# Mutating a minibinder against a Xanthomonadaceae galactosyldiacylglycerol synthase

The target is a galactosyldiacylglycerol synthase from Xanthomonadaceae, and the sequence used may represent a single domain. The binder is a helical miniprotein of 68 residues. Every structure here, and every gain, loss or lack of change, is a computational estimate rather than a measurement.

Target sequence: MPKLYDKATNRLLGHISQDDVDLLIAQFEEESSRDRDYYVNNDTFLMLTDAGASSTLLDAIKSALDLHGEADIRWEAD

Starting binder: NMTLYEKYDAIMKTASPETQERLRKLMRNYLRILEKIKASGGAAKTAALKIKAYFVEQMMLDVIREAQ

The site on the target is strongly acidic. It includes Glu29, Asp35 and Glu70 in loops, Asp37 and Asp72 in strands, and Asp43 and Asp50 in a helical stretch. Among these charges, Phe28, Tyr39, Leu46 and Met47 offer nonpolar surface. The binder faces the site with its second and third helices.

Each mutant is compared with the parent sequence, meaning the best design up to that point.

## 1. F55Y/E66K

On binder helix 3, Phe55 rests against target Leu46, Met47 and Asp50, while Glu66 lies near the like charge of target Glu70. The double mutation is expected to enhance affinity, and this mutant becomes the parent sequence.

Tyr55 keeps the packing and adds a hydrogen bond to target Asp50, and Lys66 forms a salt bridge with target Glu70. Turning repulsion into attraction is a plausible benefit, though both changes arrive together.

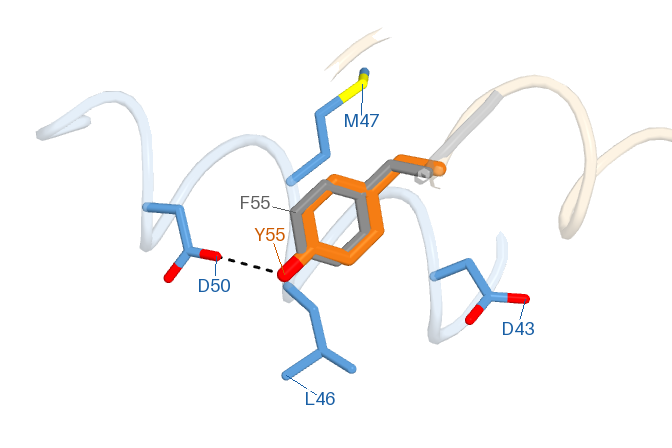
F55Y beside target Asp43, Leu46, Met47 and Asp50, with the old side chain in gray, the new one in orange and target residues in blue. In every panel, a dashed line is a polar contact in that particular model; the description keeps to bonds found in a majority of the models.

## 2. K7L/R32K

Binder Lys7, on helix 1, has no lasting contact with the target. Arg32, on helix 2, lies against target Glu29 and Glu31 and hydrogen-bonds to the Glu29 backbone. The mutant scores about level with the parent sequence and is not kept.

Leu7 stays out of the interface, and Lys32 preserves both contacts with target Glu29, suggesting that either long, basic side chain can serve.

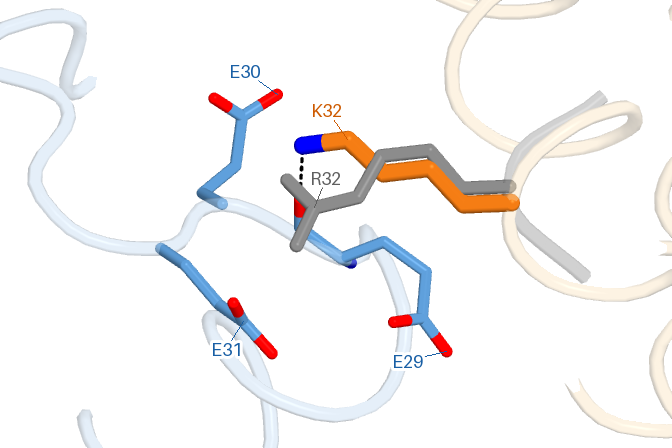
R32K with target Glu29, Glu30 and Glu31.

## 3. A10K/Y55F

Ala10 sits on binder helix 1, outside the interface, and Tyr55 has its ring against target Leu46, Met47 and Asp50, with a hydrogen bond to the last. Predicted affinity is essentially unchanged, so the parent sequence stands.

Lys10 finds no steady partner. Phe55 gives up the hydrogen bond but covers target Asp43, Leu46 and Met47. The hydroxyl thus seems dispensable, which points indirectly to E66K as the more useful mutation in mutant 1.

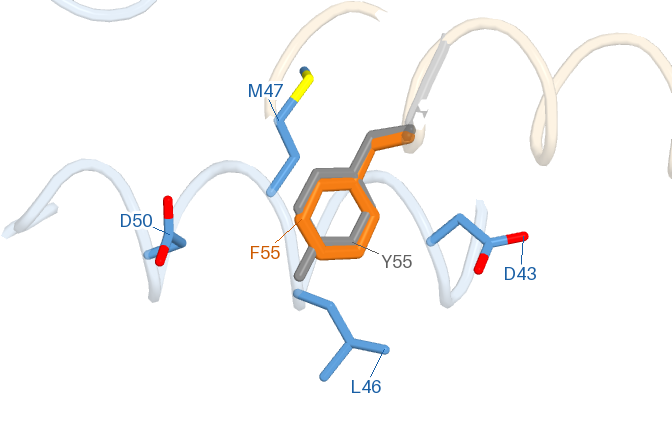
Y55F with target Asp43, Leu46, Met47 and Asp50.

## 4. R32A/V56L

Binder Arg32 contacts target Glu29 and Glu31, whereas Val56, on helix 3, only grazes target Met47. This mutant is a poorer predicted binder and is set aside.

Ala32 just reaches target Glu30, Leu56 holds no steady contact, and binder Ile33 and Lys36 stop packing against target Glu29. Since lysine is tolerated at position 32, the loss of length and charge may be responsible, although V56L could contribute.

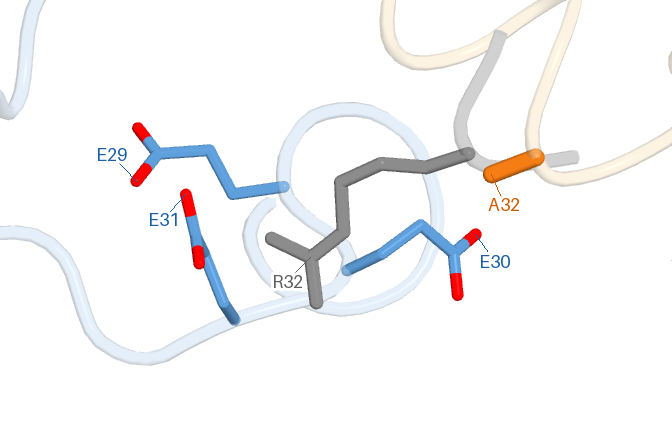
R32A near target Glu29, Glu30 and Glu31.

## 5. K25I/N29Y

On helix 2, Lys25 forms salt bridges with target Asp35 and Asp37 and a hydrogen bond to the Asp37 backbone. Binder Asn29 fits against target Phe28 and Glu29, bonding to the Phe28 backbone. The mutant scores far below the parent sequence.

No reliable bound arrangement emerges. Isoleucine cannot replace the lysine's polar bonds, and tyrosine may be too large for the asparagine's place; either could account for the drop.

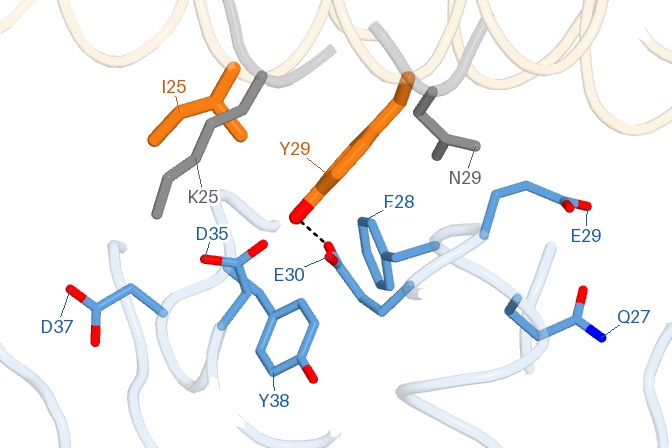
K25I and N29Y among target residues including Phe28, Glu29, Asp35 and Asp37.

## 6. R22Y/K66Y

Arg22, on helix 2, leans on target Tyr39 and pairs with target Asp72, while binder Lys66 pairs with target Glu70. Replacing both with tyrosine is computed to be highly unfavorable.

The binder cannot be placed with confidence, so its new contacts are unknown. Removing two positive charges that face neighboring carboxylates is the likely cause.

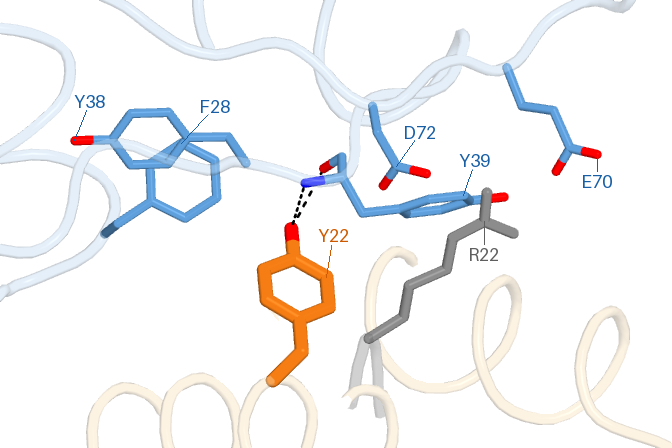
R22Y with target Phe28, Tyr38, Tyr39, Glu70 and Asp72.

## 7. I33H/Y55V

Ile33, on helix 2, touches target Glu29, and binder Tyr55 covers target Leu46, Met47 and Asp50. The mutant is far inferior by the score.

Its position on the target is uncertain. A short, branched valine probably cannot span the surface that either aromatic ring covers, and it suits a helix less well, but His33 may share the blame.

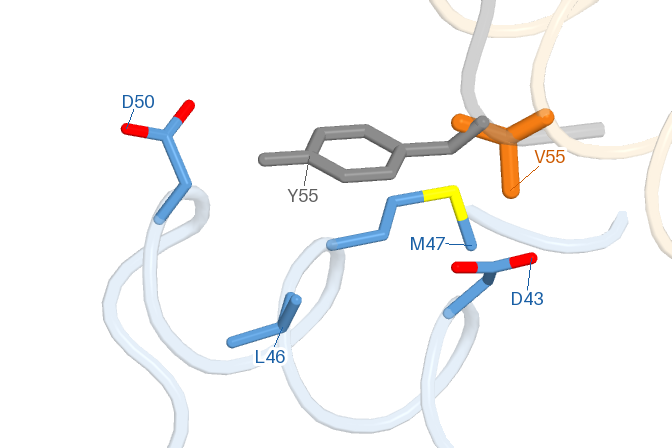
Y55V facing target Asp43, Leu46, Met47 and Asp50.

## 8. M59Q

Met59, on binder helix 3, nestles among target Phe28, Tyr39, Asp43 and Thr44. This single mutation is expected to reduce affinity sharply.

Gln59 makes a hydrogen bond to target Thr44 but loses the methionine's packing. The two side chains are similar in length, so polarity is the probable issue: an amide is costly to remove from water and a poor substitute for a thioether beside aromatic rings.

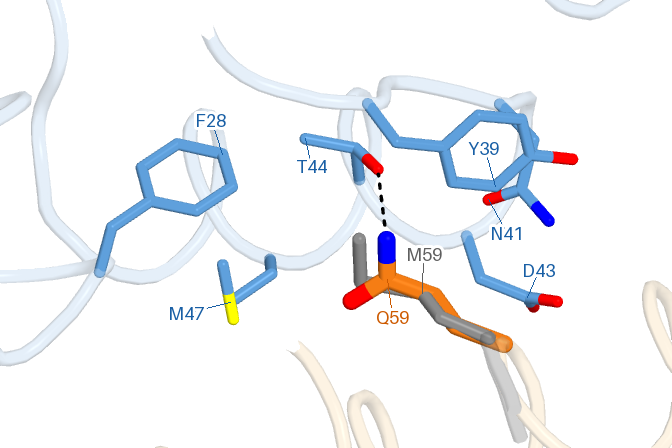
M59Q among target Phe28, Tyr39, Asn41, Asp43, Thr44 and Met47.

## 9. R28N/M59Q

Arg28, on helix 2, forms a salt bridge with target Glu30, and binder Met59 is packed as just described. The combination is a much poorer predicted binder than the parent sequence.

Asn28 has no stable partner, while Gln59 hydrogen-bonds to target Thr44 and the backbone of target Tyr39. These bonds apparently do not repay the lost packing. Because M59Q alone is so costly, the effect of R28N remains unclear.

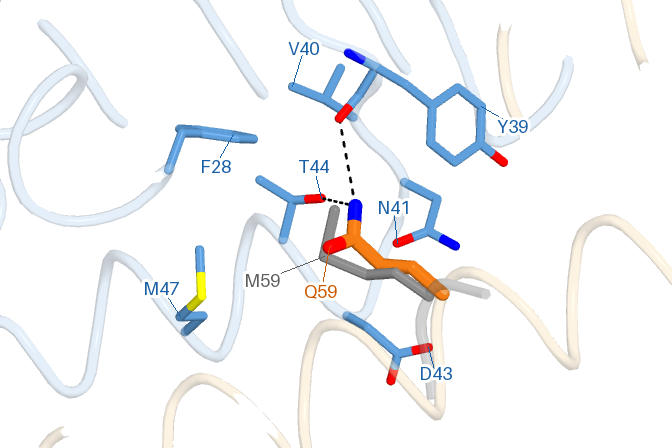
M59Q with nearby target residues, including Phe28, Tyr39, Val40 and Thr44.

## 10. E18L

Glu18, on binder helix 2, makes no persistent contact with the target. The mutant scores above the parent sequence and replaces it.

Leu18 only brushes target Asp72, but salt bridges appear nearby, from binder Glu21 to target Lys7 and from binder Arg22 to target Glu70. The benefit may come from removing a negative charge near an acidic patch more than from any packing by leucine.

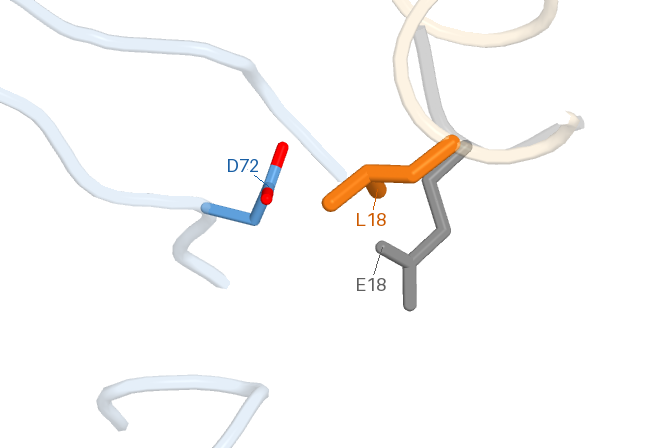
E18L beside target Asp72.

## 11. I33H/Q58K

Binder Ile33 rests on target Glu29, and Gln58, on helix 3, rests on target Asp43. The pair of mutations is computed to be unfavorable and is not carried forward.

Lys58 gains a salt bridge with target Asp43, but His33 leaves target Glu29 for a faint contact with Gln27. Binder Arg32 also loses its packing on that glutamate. Disturbance there may outweigh the new bridge, though neither mutation is tested alone.

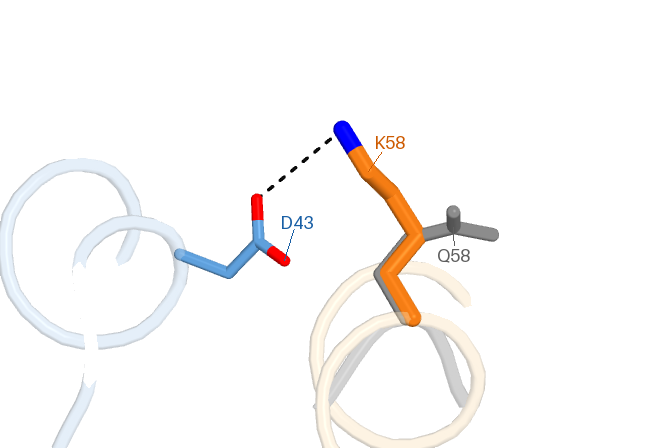
Q58K beside target Asp43.

## 12. R22I

Binder Arg22 now bridges target Glu70 and Asp72 while lying against target Tyr39. The isoleucine mutant scores far below the parent sequence.

Ile22 still touches the tyrosine, but both salt bridges vanish. Nonpolar contact alone therefore seems insufficient here, which agrees with the result of mutant 6, where tyrosine replaces this arginine.

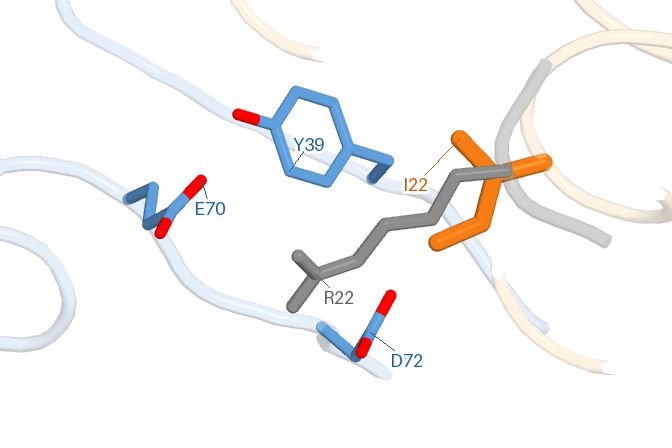
R22I with target Tyr39, Glu70 and Asp72.

## 13. Y55F/M59Y

Binder Tyr55 contacts target Asp43, Leu46, Met47 and Asp50. One helical turn away, Met59 contacts target Phe28, Tyr39 and Thr44. Changing both is expected to reduce affinity greatly.

The modelled complex is too uncertain to show new contacts. Phe55 is tolerated in mutant 3, so suspicion falls on Tyr59, whose rigid ring may not fit where flexible methionine does.

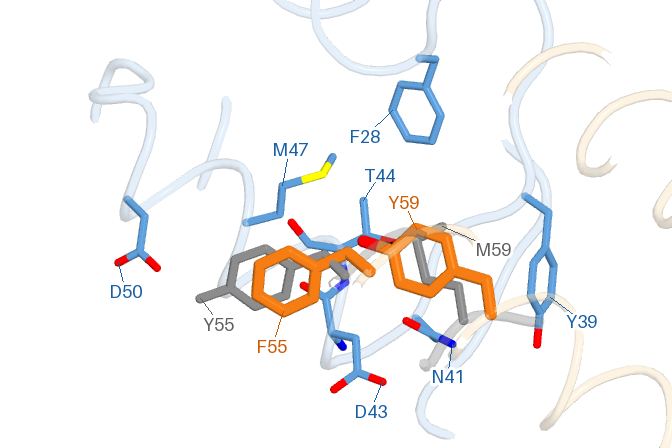
Y55F and M59Y among target residues including Phe28, Tyr39, Thr44, Met47 and Asp50.

## 14. E21R/I51R

Glu21, on helix 2, has a salt bridge with target Lys7, while Ile51, on helix 3, has no regular partner. The mutant is a better predicted binder and becomes the parent sequence.

Arg21 pairs with target Asp37 despite the nearby positive charge of target Lys7. Arg51 lies against target Asp50 and forms a salt bridge with it, as binder Tyr55 loses its hydrogen bond there. Both arginines plausibly help by matching the acidic surface, but their shares cannot be separated.

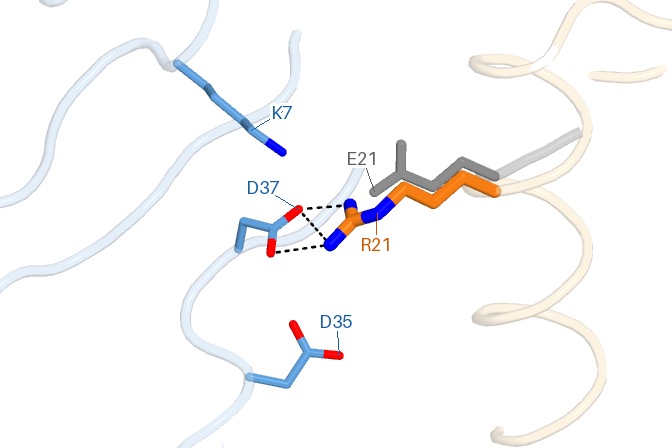
E21R with target Lys7, Asp35 and Asp37.

## 15. N29K/R51K

Binder Asn29 sits against target Phe28 and Glu29, and binder Arg51 engages target Asp50. The double lysine mutant is inferior by the score and is dropped.

Lys51 keeps the salt bridge without the packing. Lys29 contacts target Phe28 and bonds to its backbone, but target Glu29 loses contacts with binder positions 29, 33, 36 and 52. The longer side chain may unsettle that cluster, and reduced packing at position 51 may also matter.

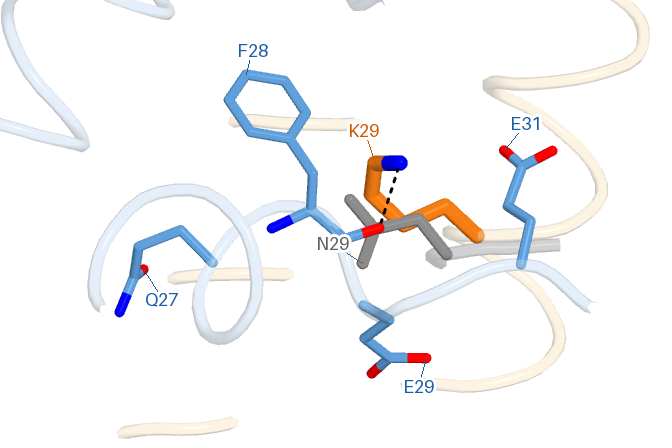
N29K with target Gln27, Phe28, Glu29 and Glu31.

## 16. L26R

Leu26, on binder helix 2, makes only glancing contact with target Tyr39. Arginine here is computed to be strongly unfavorable.

Arg26 reaches target Phe28 and forms a salt bridge with target Glu30. Meanwhile, binder Lys25 loses its bridge to target Asp37, and binder Asn29 and Ile33 lose their packing on target Glu29. A large charged group at this spot seems to displace more useful interactions than it creates.

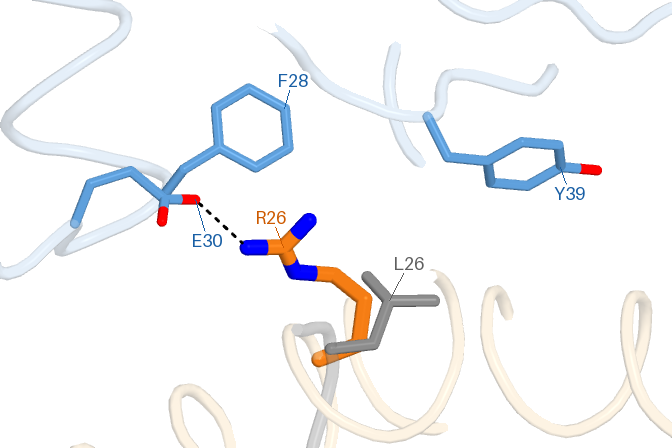
L26R with target Phe28, Glu30 and Tyr39.

## 17. M59Q

In the current parent sequence, which now includes Leu18, Arg21 and Arg51, Met59 contacts target Phe28, Tyr39, Asp43 and Thr44. The glutamine mutant scores below it.

Gln59 stays against target Asp43 and Thr44 and hydrogen-bonds to the latter, but touches neither aromatic ring. The preference for a nonpolar side chain appears to persist in this background.

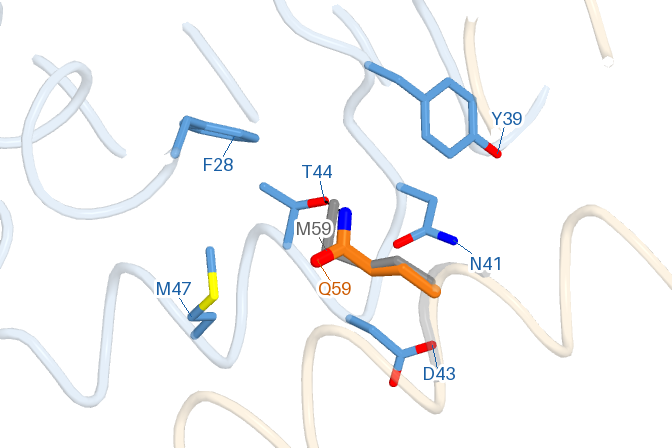
M59Q surrounded by target Phe28, Tyr39, Asn41, Asp43, Thr44 and Met47.

## 18. I33T/K36H

Ile33 and Lys36, on binder helix 2, both lie against target Glu29, and the lysine also forms a salt bridge with it. The mutant is superior by the score and is kept.

Thr33 scarcely reaches that glutamate, while His36 hydrogen-bonds to it. Binder Lys52 moves its hydrogen bond from the backbone of target Ala26 to that of Gln27. Shorter side chains may let the helix settle differently, but the contacts do not clearly explain the gain.

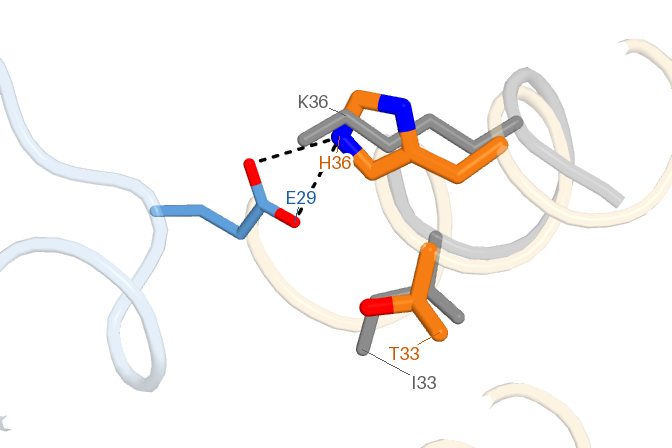
I33T and K36H beside target Glu29.

## The resulting design

Mutant 18 is the best design overall. It carries E18L/E21R/I33T/K36H/I51R/F55Y/E66K, scores far above the starting binder and has a confidently predicted interface.

Final binder: NMTLYEKYDAIMKTASPLTQRRLRKLMRNYLRTLEHIKASGGAAKTAALKRKAYYVEQMMLDVIRKAQ

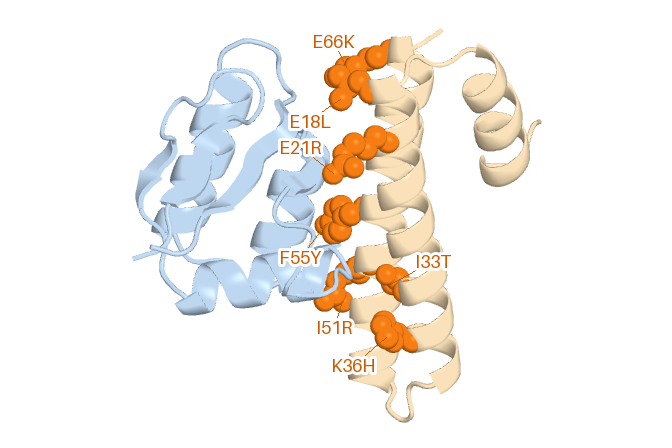
The whole final complex, with the target in pale blue, the binder in pale orange and side chains that differ from the start as orange spheres.

## What the target wants from a binder

The predictions favor basic side chains placed opposite the target's carboxylates. The clearest case is binder Arg22, which lies on target Tyr39 and pairs with Asp72. Double mutants also support binder Arg21 and Lys25 near target Asp37, Arg51 near target Asp50, and Lys66 near target Glu70. At binder position 18, leucine is preferred to glutamate.

For packing, the predictions favor flexible, nonpolar methionine at binder position 59 and an aromatic ring, phenylalanine or tyrosine, at 55. Around target Glu29, they favor a binder with compact Asn29, arginine or lysine at 32, and Thr33 together with His36.

The changes to avoid, by these estimates, are removing the charge at binder position 22, putting glutamine or probably tyrosine at 59, and putting arginine at 26. Larger residues at 29, histidine at 33 and valine at 55 are suspect too, though each appears only in double mutants. Even on this acidic site, a new salt bridge or hydrogen bond is not expected to improve affinity reliably when it disturbs the contacts around it.